The target is a Roadblock/LC7 domain-containing protein from Deinococcus, and the sequence used here may be just one domain of it.

Target sequence: MVAAPPTPDRVRQQAQMFVAGLSVLPGVTAACAFDPQGEPLTTPDLLSAQVGTYLKFLLTAAQTLAPHLRTGLPLKAAQLEFQDRVLVVCPFEGGFAAVLVRDTPGASSVKAWMRSRMG

The site is a largely hydrophobic helical face beside an exposed β-strand, with loops at either end. The starting minibinder has 73 residues and lays its second helix across that face, while its third strand pairs with the target's strand.

Starting binder: MSKSSVKLKVIRNSGGEKRKVAVKNSEDFAKSFSDDPKAKAAALALGELVREIARKQFGIDVSEAKIELDFGN

The two are predicted to dock like this:
């Protein structure tokens, strides 16, 4: 599978599948998938198209820190918690998903959903 | 409203068992890497990116934000 890069159509199709599944979870208000460069693979909707680049850099910084955090496990999610919303970012093969959720229980459901699909 | 650093929380999820590995203010966390410029820059970048995302995406200035990094299998 990893021997050849996925085609743009296959990557977009997978991204659309993730966004569709995430969008029906309780508390999700928006979802978008981005490629590894932070370009939208799906309609950004309430998420700015430019936010993908910031999220790419966020994930890169987290990956740079990973050896110093001594978890021995790959990064599965970054969760940005604000007073009245949560932004969850979940890497997948071919990009990452960004999901706006109302609260932390919703964010936990998002992360669980993504883990079940990738493992 | 006073300015504050973003709080970093690190979670390790192994086989469904979650453990808190670290909880730190992002700027204090960056200080712990004084001998590693790349790690220090990454820790500072993490906090700044959260602030920038909040401003650009939501139009808010972050004074009470947390980033949680979930590592798992």
């Amino acid at each position: 599978m990893v021997a050849a890069p996925p085609t743009p159509d296959r990557v977009r199709q997978q991204a659309q599948m993730f966004v569709a599944g995430l969008s029906v979870l309780p508390g999700v208000t928006a979802a978008c998938a981005f490629d590894p460069q932070g370009e939208p693979l799906t309609t950004p909707d309430l998420l700015s198209a430019q936010v993908g680049t910031y999220l790419k850099f966020l994930l890169t910084a987290a990956q740079t820190l990973a050896p110093h955090l001594r978890t021995g496990l790959p990064l599965k999610a970054a969760q940005l918690e604000f007073q009245d919303r949560v932004l969850v970012v979940c890497p997948f093969e071919g990009g990452f998903a960004a999901v706006l959720v109302r609260d932390t229980p919703g964010a936990s459901s998002v992360k669980a959903w993504m883990r079940s699909r990738m493992g | 409203m006073s300015k504050s650093s973003v709080k970093l929380k690190v979670i390790r999820n192994s086989g469904g068992e979650k453990r808190k590995v670290a909880v730190k203010n992002s700027e204090d966390f960056a200080k712990s890497f004084s001998d590693d410029p790349k790690a220090k820059a990454a820790a500072l970048a993490l906090g700044e990116l959260v602030r920038e995302i909040a401003r650009k995406q939501f139009g808010i200035d972050v004074s009470e934000a947390k980033i949680e990094l979930d590592f798992g299998n």

All structures and binding outcomes here are computational estimates, and none has been measured. Mutations are always in the binder. Each design is built on and compared with the reference, meaning the best design so far.

## Design 1: D70L and F71M

D70L with F71M leaves predicted affinity about the same. Leucine at 70 gives up a salt bridge to target K111 but packs against target K76 and A77, keeping the backbone hydrogen bonds to both. Methionine reaches the same pocket as phenylalanine, lined by target A66, L69, T71, L73, P74 and L75. The start remains the reference.

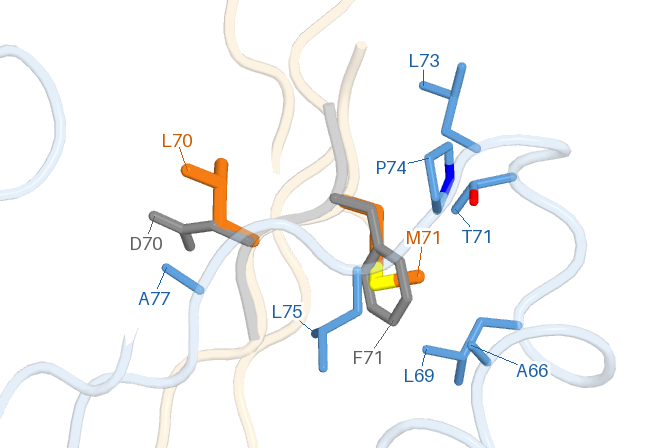
F71M and D70L near target A66, L69, L75 and A77, with old side chains gray, new ones orange and target residues blue. Dashes in these pictures mark polar contacts in a single prediction; the discussion ignores those that don't recur across predictions.

## Design 2: K66S and F71Y

Combining K66S and F71Y makes no real difference to predicted binding. Serine replaces the salt bridge to target E81 with a hydrogen bond, and binder K9 picks up a salt bridge to that glutamate, possibly compensating. Tyrosine keeps the pocket contacts and adds a hydrogen bond to the backbone of target A62.

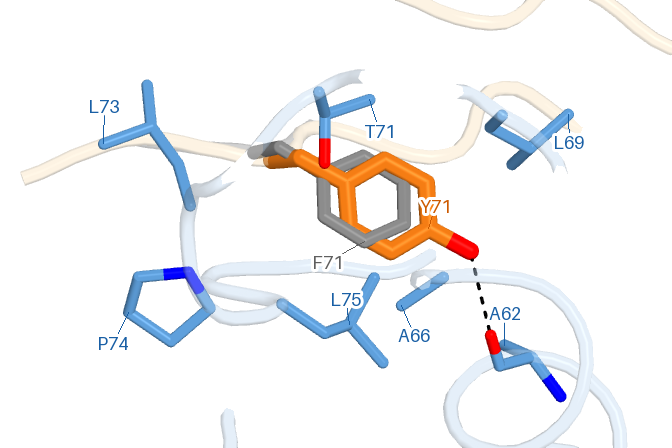
F71Y among target A62, A66, L69 and L75.

## Design 3: D36E and K66Y

With D36E and K66Y, predicted affinity is essentially unchanged. Glutamate still touches target H68 but loses aspartate's hydrogen bond to it. Tyrosine keeps the backbone pairing with target E81, and binder K9 again takes over the salt bridge. The charge at 66 therefore looks replaceable.

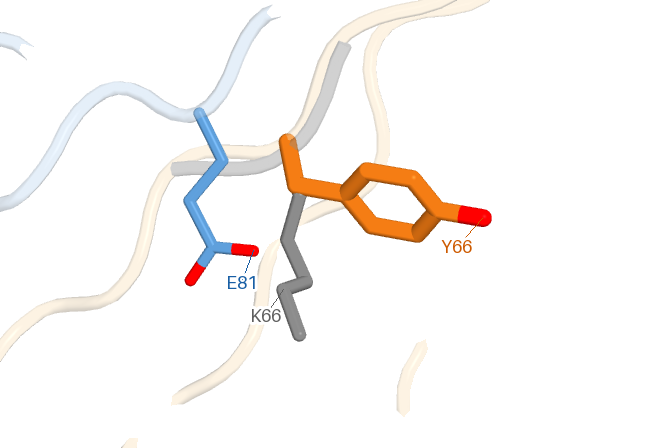
K66Y beside target E81.

## Design 4: E52I and I53Y

E52I plus I53Y is predicted to diminish binding. Position 52 rests against target Y54 either way. The bigger change is at 53, where isoleucine sits among target V51, Y54, L55 and L80. Tyrosine keeps only V51 of these and reaches toward target F82 and L87. Its ring may be too large for the original niche, though neither mutation is tested alone.

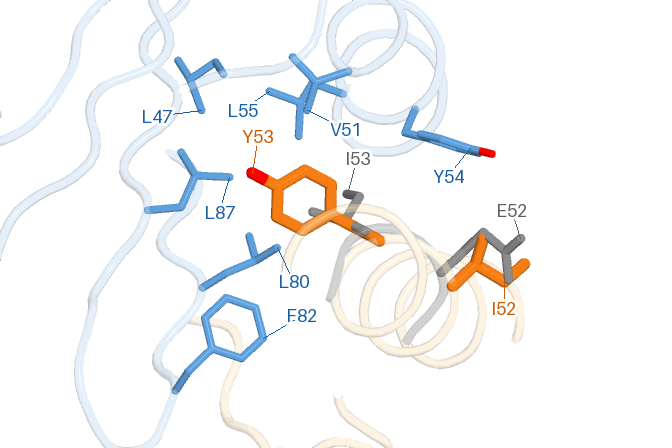
I53Y and E52I with target V51, Y54, L55, L80, F82 and L87.

## Design 5: L49M and F71M

Predicted affinity holds steady with L49M and F71M. Methionine at 49 covers target Y54, F57 and L58 just as leucine does, and methionine at 71 again keeps all its pocket neighbors. Both spots seem to accept a flexible hydrophobic substitute without profiting from it.

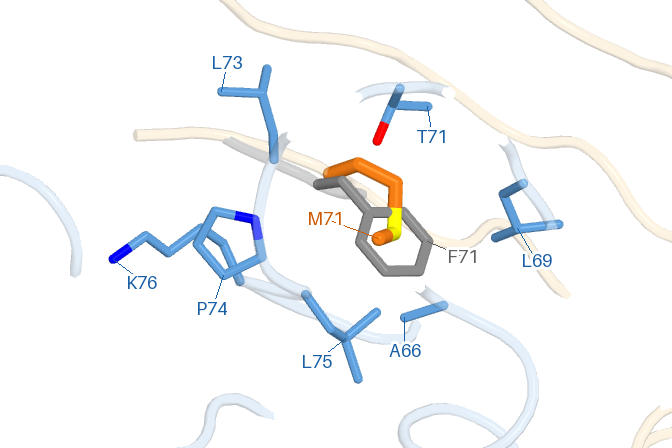
F71M among target A66, L69, L73 and L75.

## Design 6: G72S

G72S has no clear effect on predicted binding. The hydrogen bond to target P74 runs through the backbone, so serine preserves it. Binder R12 loses its hydrogen bond to target T71 and its contact with target L73, apparently at little cost.

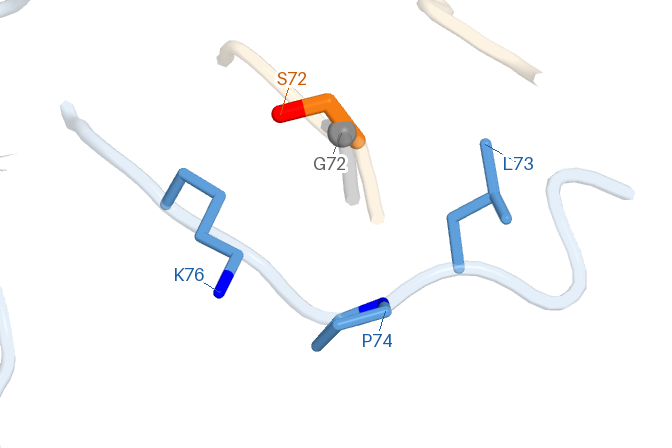
G72S near target L73, P74 and K76.

## Design 7: I53L and F58E

Predicted affinity is lower with I53L and F58E. Leucine retains target Y54 and L55 but lets go of V51 and L80. Phenylalanine at 58 lies against target F82, R85 and L100, whereas glutamate finds no lasting partner, not even the arginine. Lost hydrophobic packing is the likely cause, and either mutation could contribute.

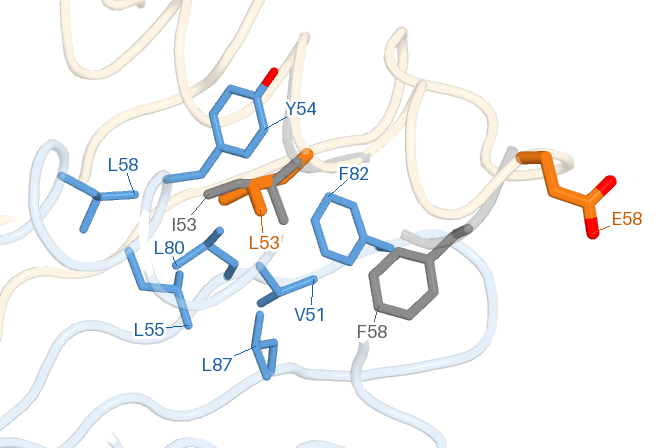
I53L and F58E with target V51, Y54, L55, L80 and F82.

## Design 8: A42L and D70E

A42L together with D70E is predicted to boost binding. Leucine meets the same target residues as alanine, A61, T64 and L65, and presumably covers them more fully, although binder A43 loses touch with L65. The longer acid at 70 keeps its backbone pairing and forms salt bridges to target R115 as well as K111. The gain cannot be assigned to either mutation, and both enter the new reference.

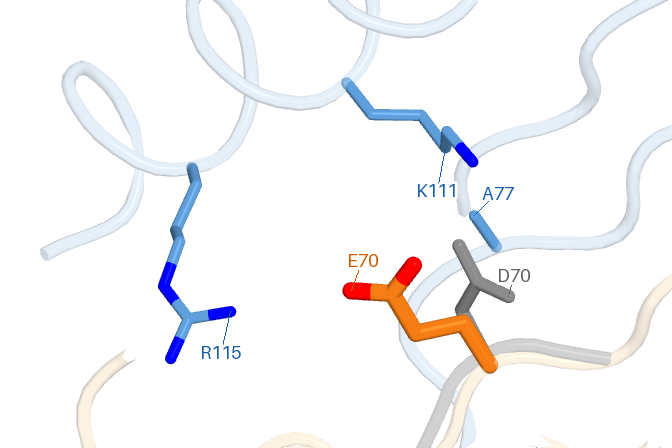
D70E with target A77, K111 and R115.

## Design 9: K24P and K66T

K24P and K66T give a lower predicted affinity. Position 24 has no steady target contact before or after, and threonine at 66 keeps lysine's backbone bond and packing with target E81. Proline lacks a backbone NH and may disturb the binder's second strand, but these contacts do not settle the cause.

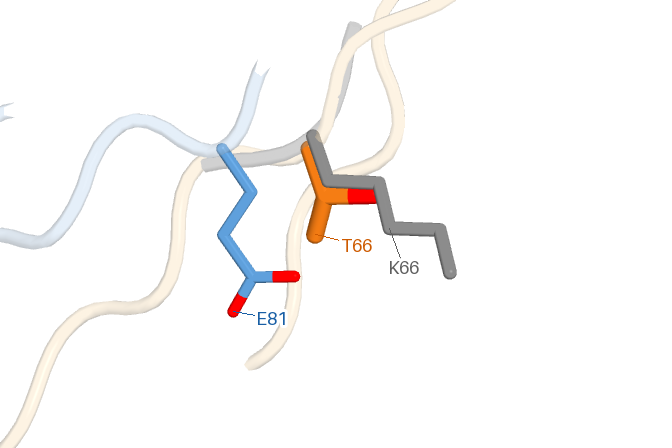
K66T beside target E81.

## Design 10: V50Y

With V50Y alone, predicted affinity is higher. Valine on the binder's second helix touches target L80 and F82. Tyrosine keeps both, extends onto target E81 and hydrogen-bonds to its backbone. This suggests room for a ring that covers hydrophobic surface while offering a polar tip to the strand. Y50 joins L42 and E70 in the reference.

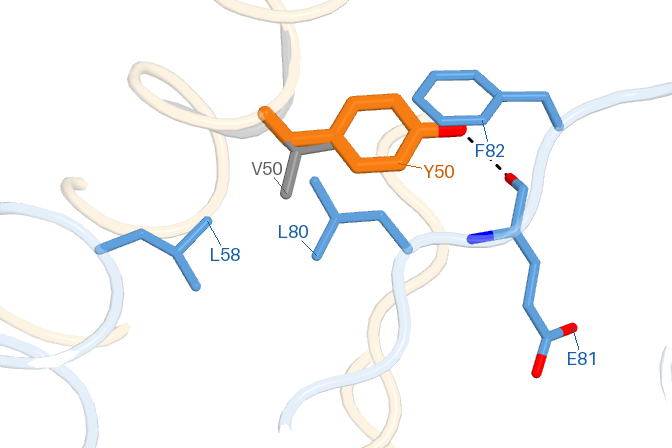
V50Y with target L58, L80, E81 and F82.

## Design 11: K24V

The single mutation K24V is predicted to diminish binding. Lysine only grazes target L69, and valine makes no consistent contact. Elsewhere, binder R19 comes close to target R115, a like charge. Valine normally suits strands, so the effect is probably indirect, and the local contacts do not explain it.

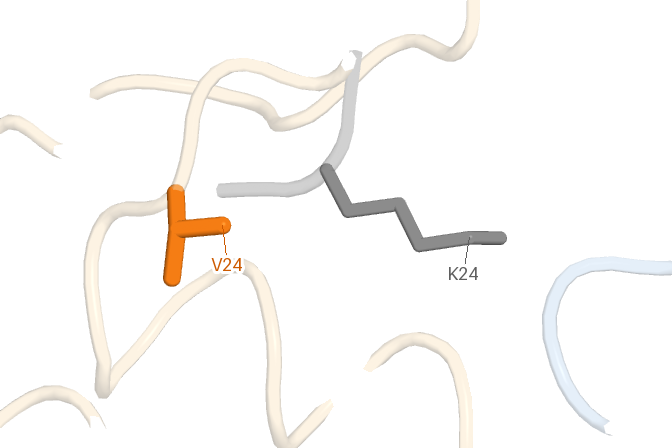
K24V, with the old binder laid onto the new pose and no target residue close enough to draw.

## Design 12: G72L

Predicted affinity drops with G72L. Leucine keeps the backbone bond to target P74 and adds packing against target K76 and R115. However, binder V10 and R12 lose their contacts with the target's L69–L73 stretch, and binder E17 and R19 engage that region instead. Since serine is tolerated here, a bulkier side chain may be shifting this end of the interface.

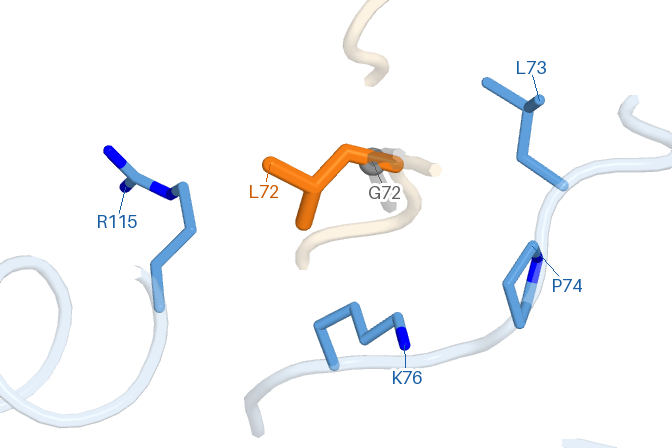
G72L near target L73, P74, K76 and R115.

## Design 13: E52Q and E68D

Pairing E52Q with E68D lowers predicted affinity. Glutamine stays against target Y54. Aspartate keeps the backbone bond to target Q79 but loses both the packing on that residue and the salt bridge to target K111, while remaining near the negative target E81. The shorter acid plausibly keeps the repulsion without the attraction, though its effect is not isolated.

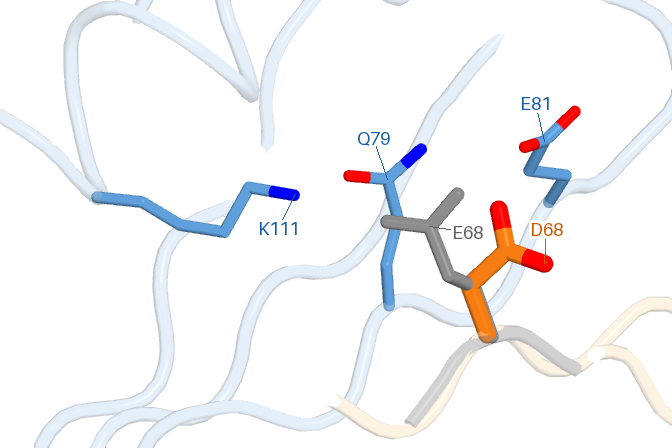
E68D with target Q79, E81 and K111.

## Design 14: D36E and Y50W

D36E with Y50W is predicted to diminish binding. Glutamate keeps its hydrogen bond to target H68 this time, and tryptophan reproduces tyrosine's contacts with target L80, E81 and F82, including the hydrogen bond. Binder F33 loses target L69. D36E is part of a neutral pair in design 3, which casts some suspicion on the larger ring, but the contacts offer no clear explanation.

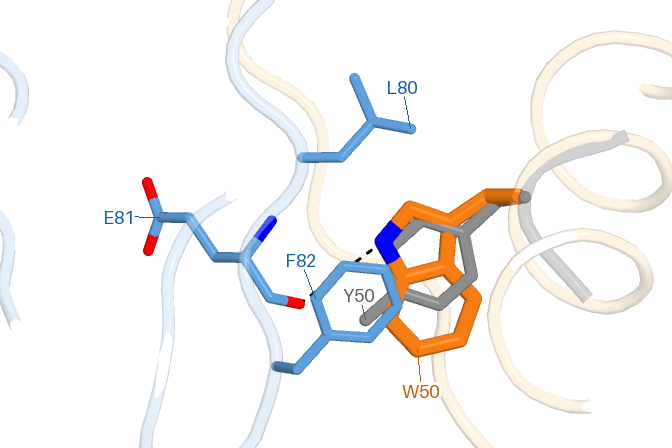
Y50W with target L80, E81 and F82.

## Design 15: F71Y

On its own, F71Y yields lower predicted affinity. Tyrosine keeps phenylalanine's neighbors and adds packing and a hydrogen bond to target A62. Burying a hydroxyl in a mostly nonpolar pocket may cost as much as that bond returns, or more. The same mutation is neutral alongside K66S in design 2, so any penalty seems to depend on the surrounding sequence.

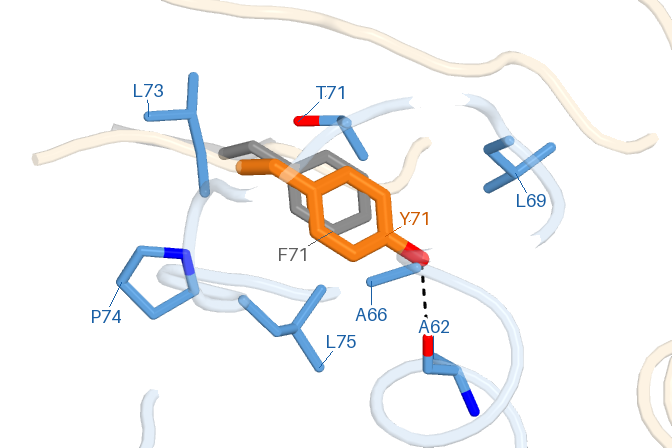
F71Y among target A62, A66, L69 and L75.

## Design 16: R12F

Predicted affinity is much lower with R12F. Arginine hydrogen-bonds to the backbone of target T71 and lies against target L73, whereas phenylalanine packs on target L69 and T71. Binder E70 also loses its salt bridge to target K111. Design 6 sheds the same arginine contacts harmlessly, so the ring may be unsettling the interface more widely.

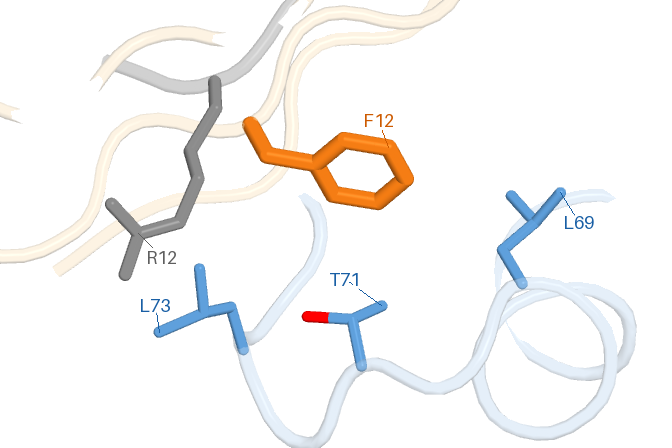
R12F with target L69, T71 and L73.

## Design 17: F71L and G72Y

F71L combined with G72Y is predicted to diminish binding sharply. Leucine keeps target A66, L73 and L75 but loses L69, T71 and P74, all of which methionine reaches. Tyrosine at 72 keeps the backbone bond and packs on target P74 and K76. An underfilled pocket and extra bulk next door could both contribute.

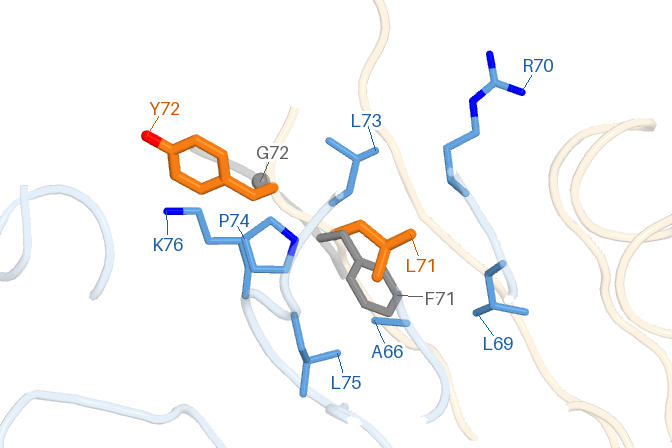
F71L and G72Y with target A66, L69, L73, P74, L75 and K76.

## What the predictions favor

The best overall is design 10, which carries A42L, V50Y and D70E and has a much higher predicted affinity than the start. Its interface is modelled with confidence.

Final binder: MSKSSVKLKVIRNSGGEKRKVAVKNSEDFAKSFSDDPKAKALALALGELYREIARKQFGIDVSEAKIELEFGN

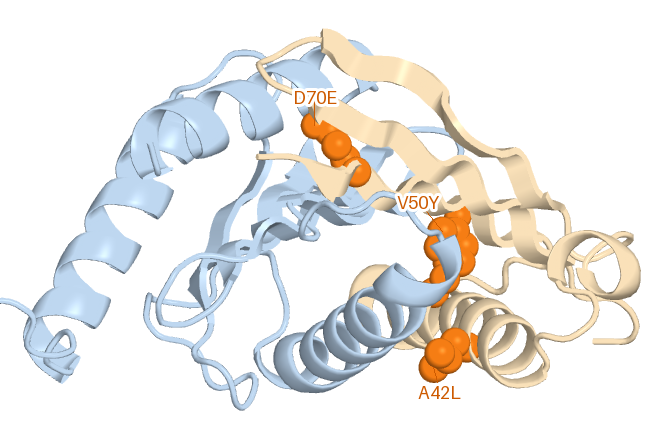
The whole final complex, with the target pale blue, the binder pale orange and the side chains that differ from the start as orange spheres.

On the target's helical face, the predictions favor hydrophobic coverage from binder L42, L46, L49 and I53, with methionine also acceptable at 49. Around target F82 they favor phenylalanine at binder position 58 and tyrosine at 50, the only mutation that raises predicted affinity by itself.

Along the target's strand, they favor backbone pairing through binder positions 66, 68, 70 and 72, with glutamates at 68 and 70 long enough to reach target K111. Position 66 is fairly permissive. The pocket by target A66 and L75 suits a long or aromatic nonpolar side chain at binder position 71, either phenylalanine or methionine. Next to it, binder position 72 is best kept small, and R12 and K24 are best retained.

The single mutations to avoid are R12F, K24V, G72L and, in the final background, F71Y. Replacing I53, putting an acid at 58, shortening 68 or 71, and enlarging 50 to tryptophan also look unfavorable, though each is seen only alongside another mutation.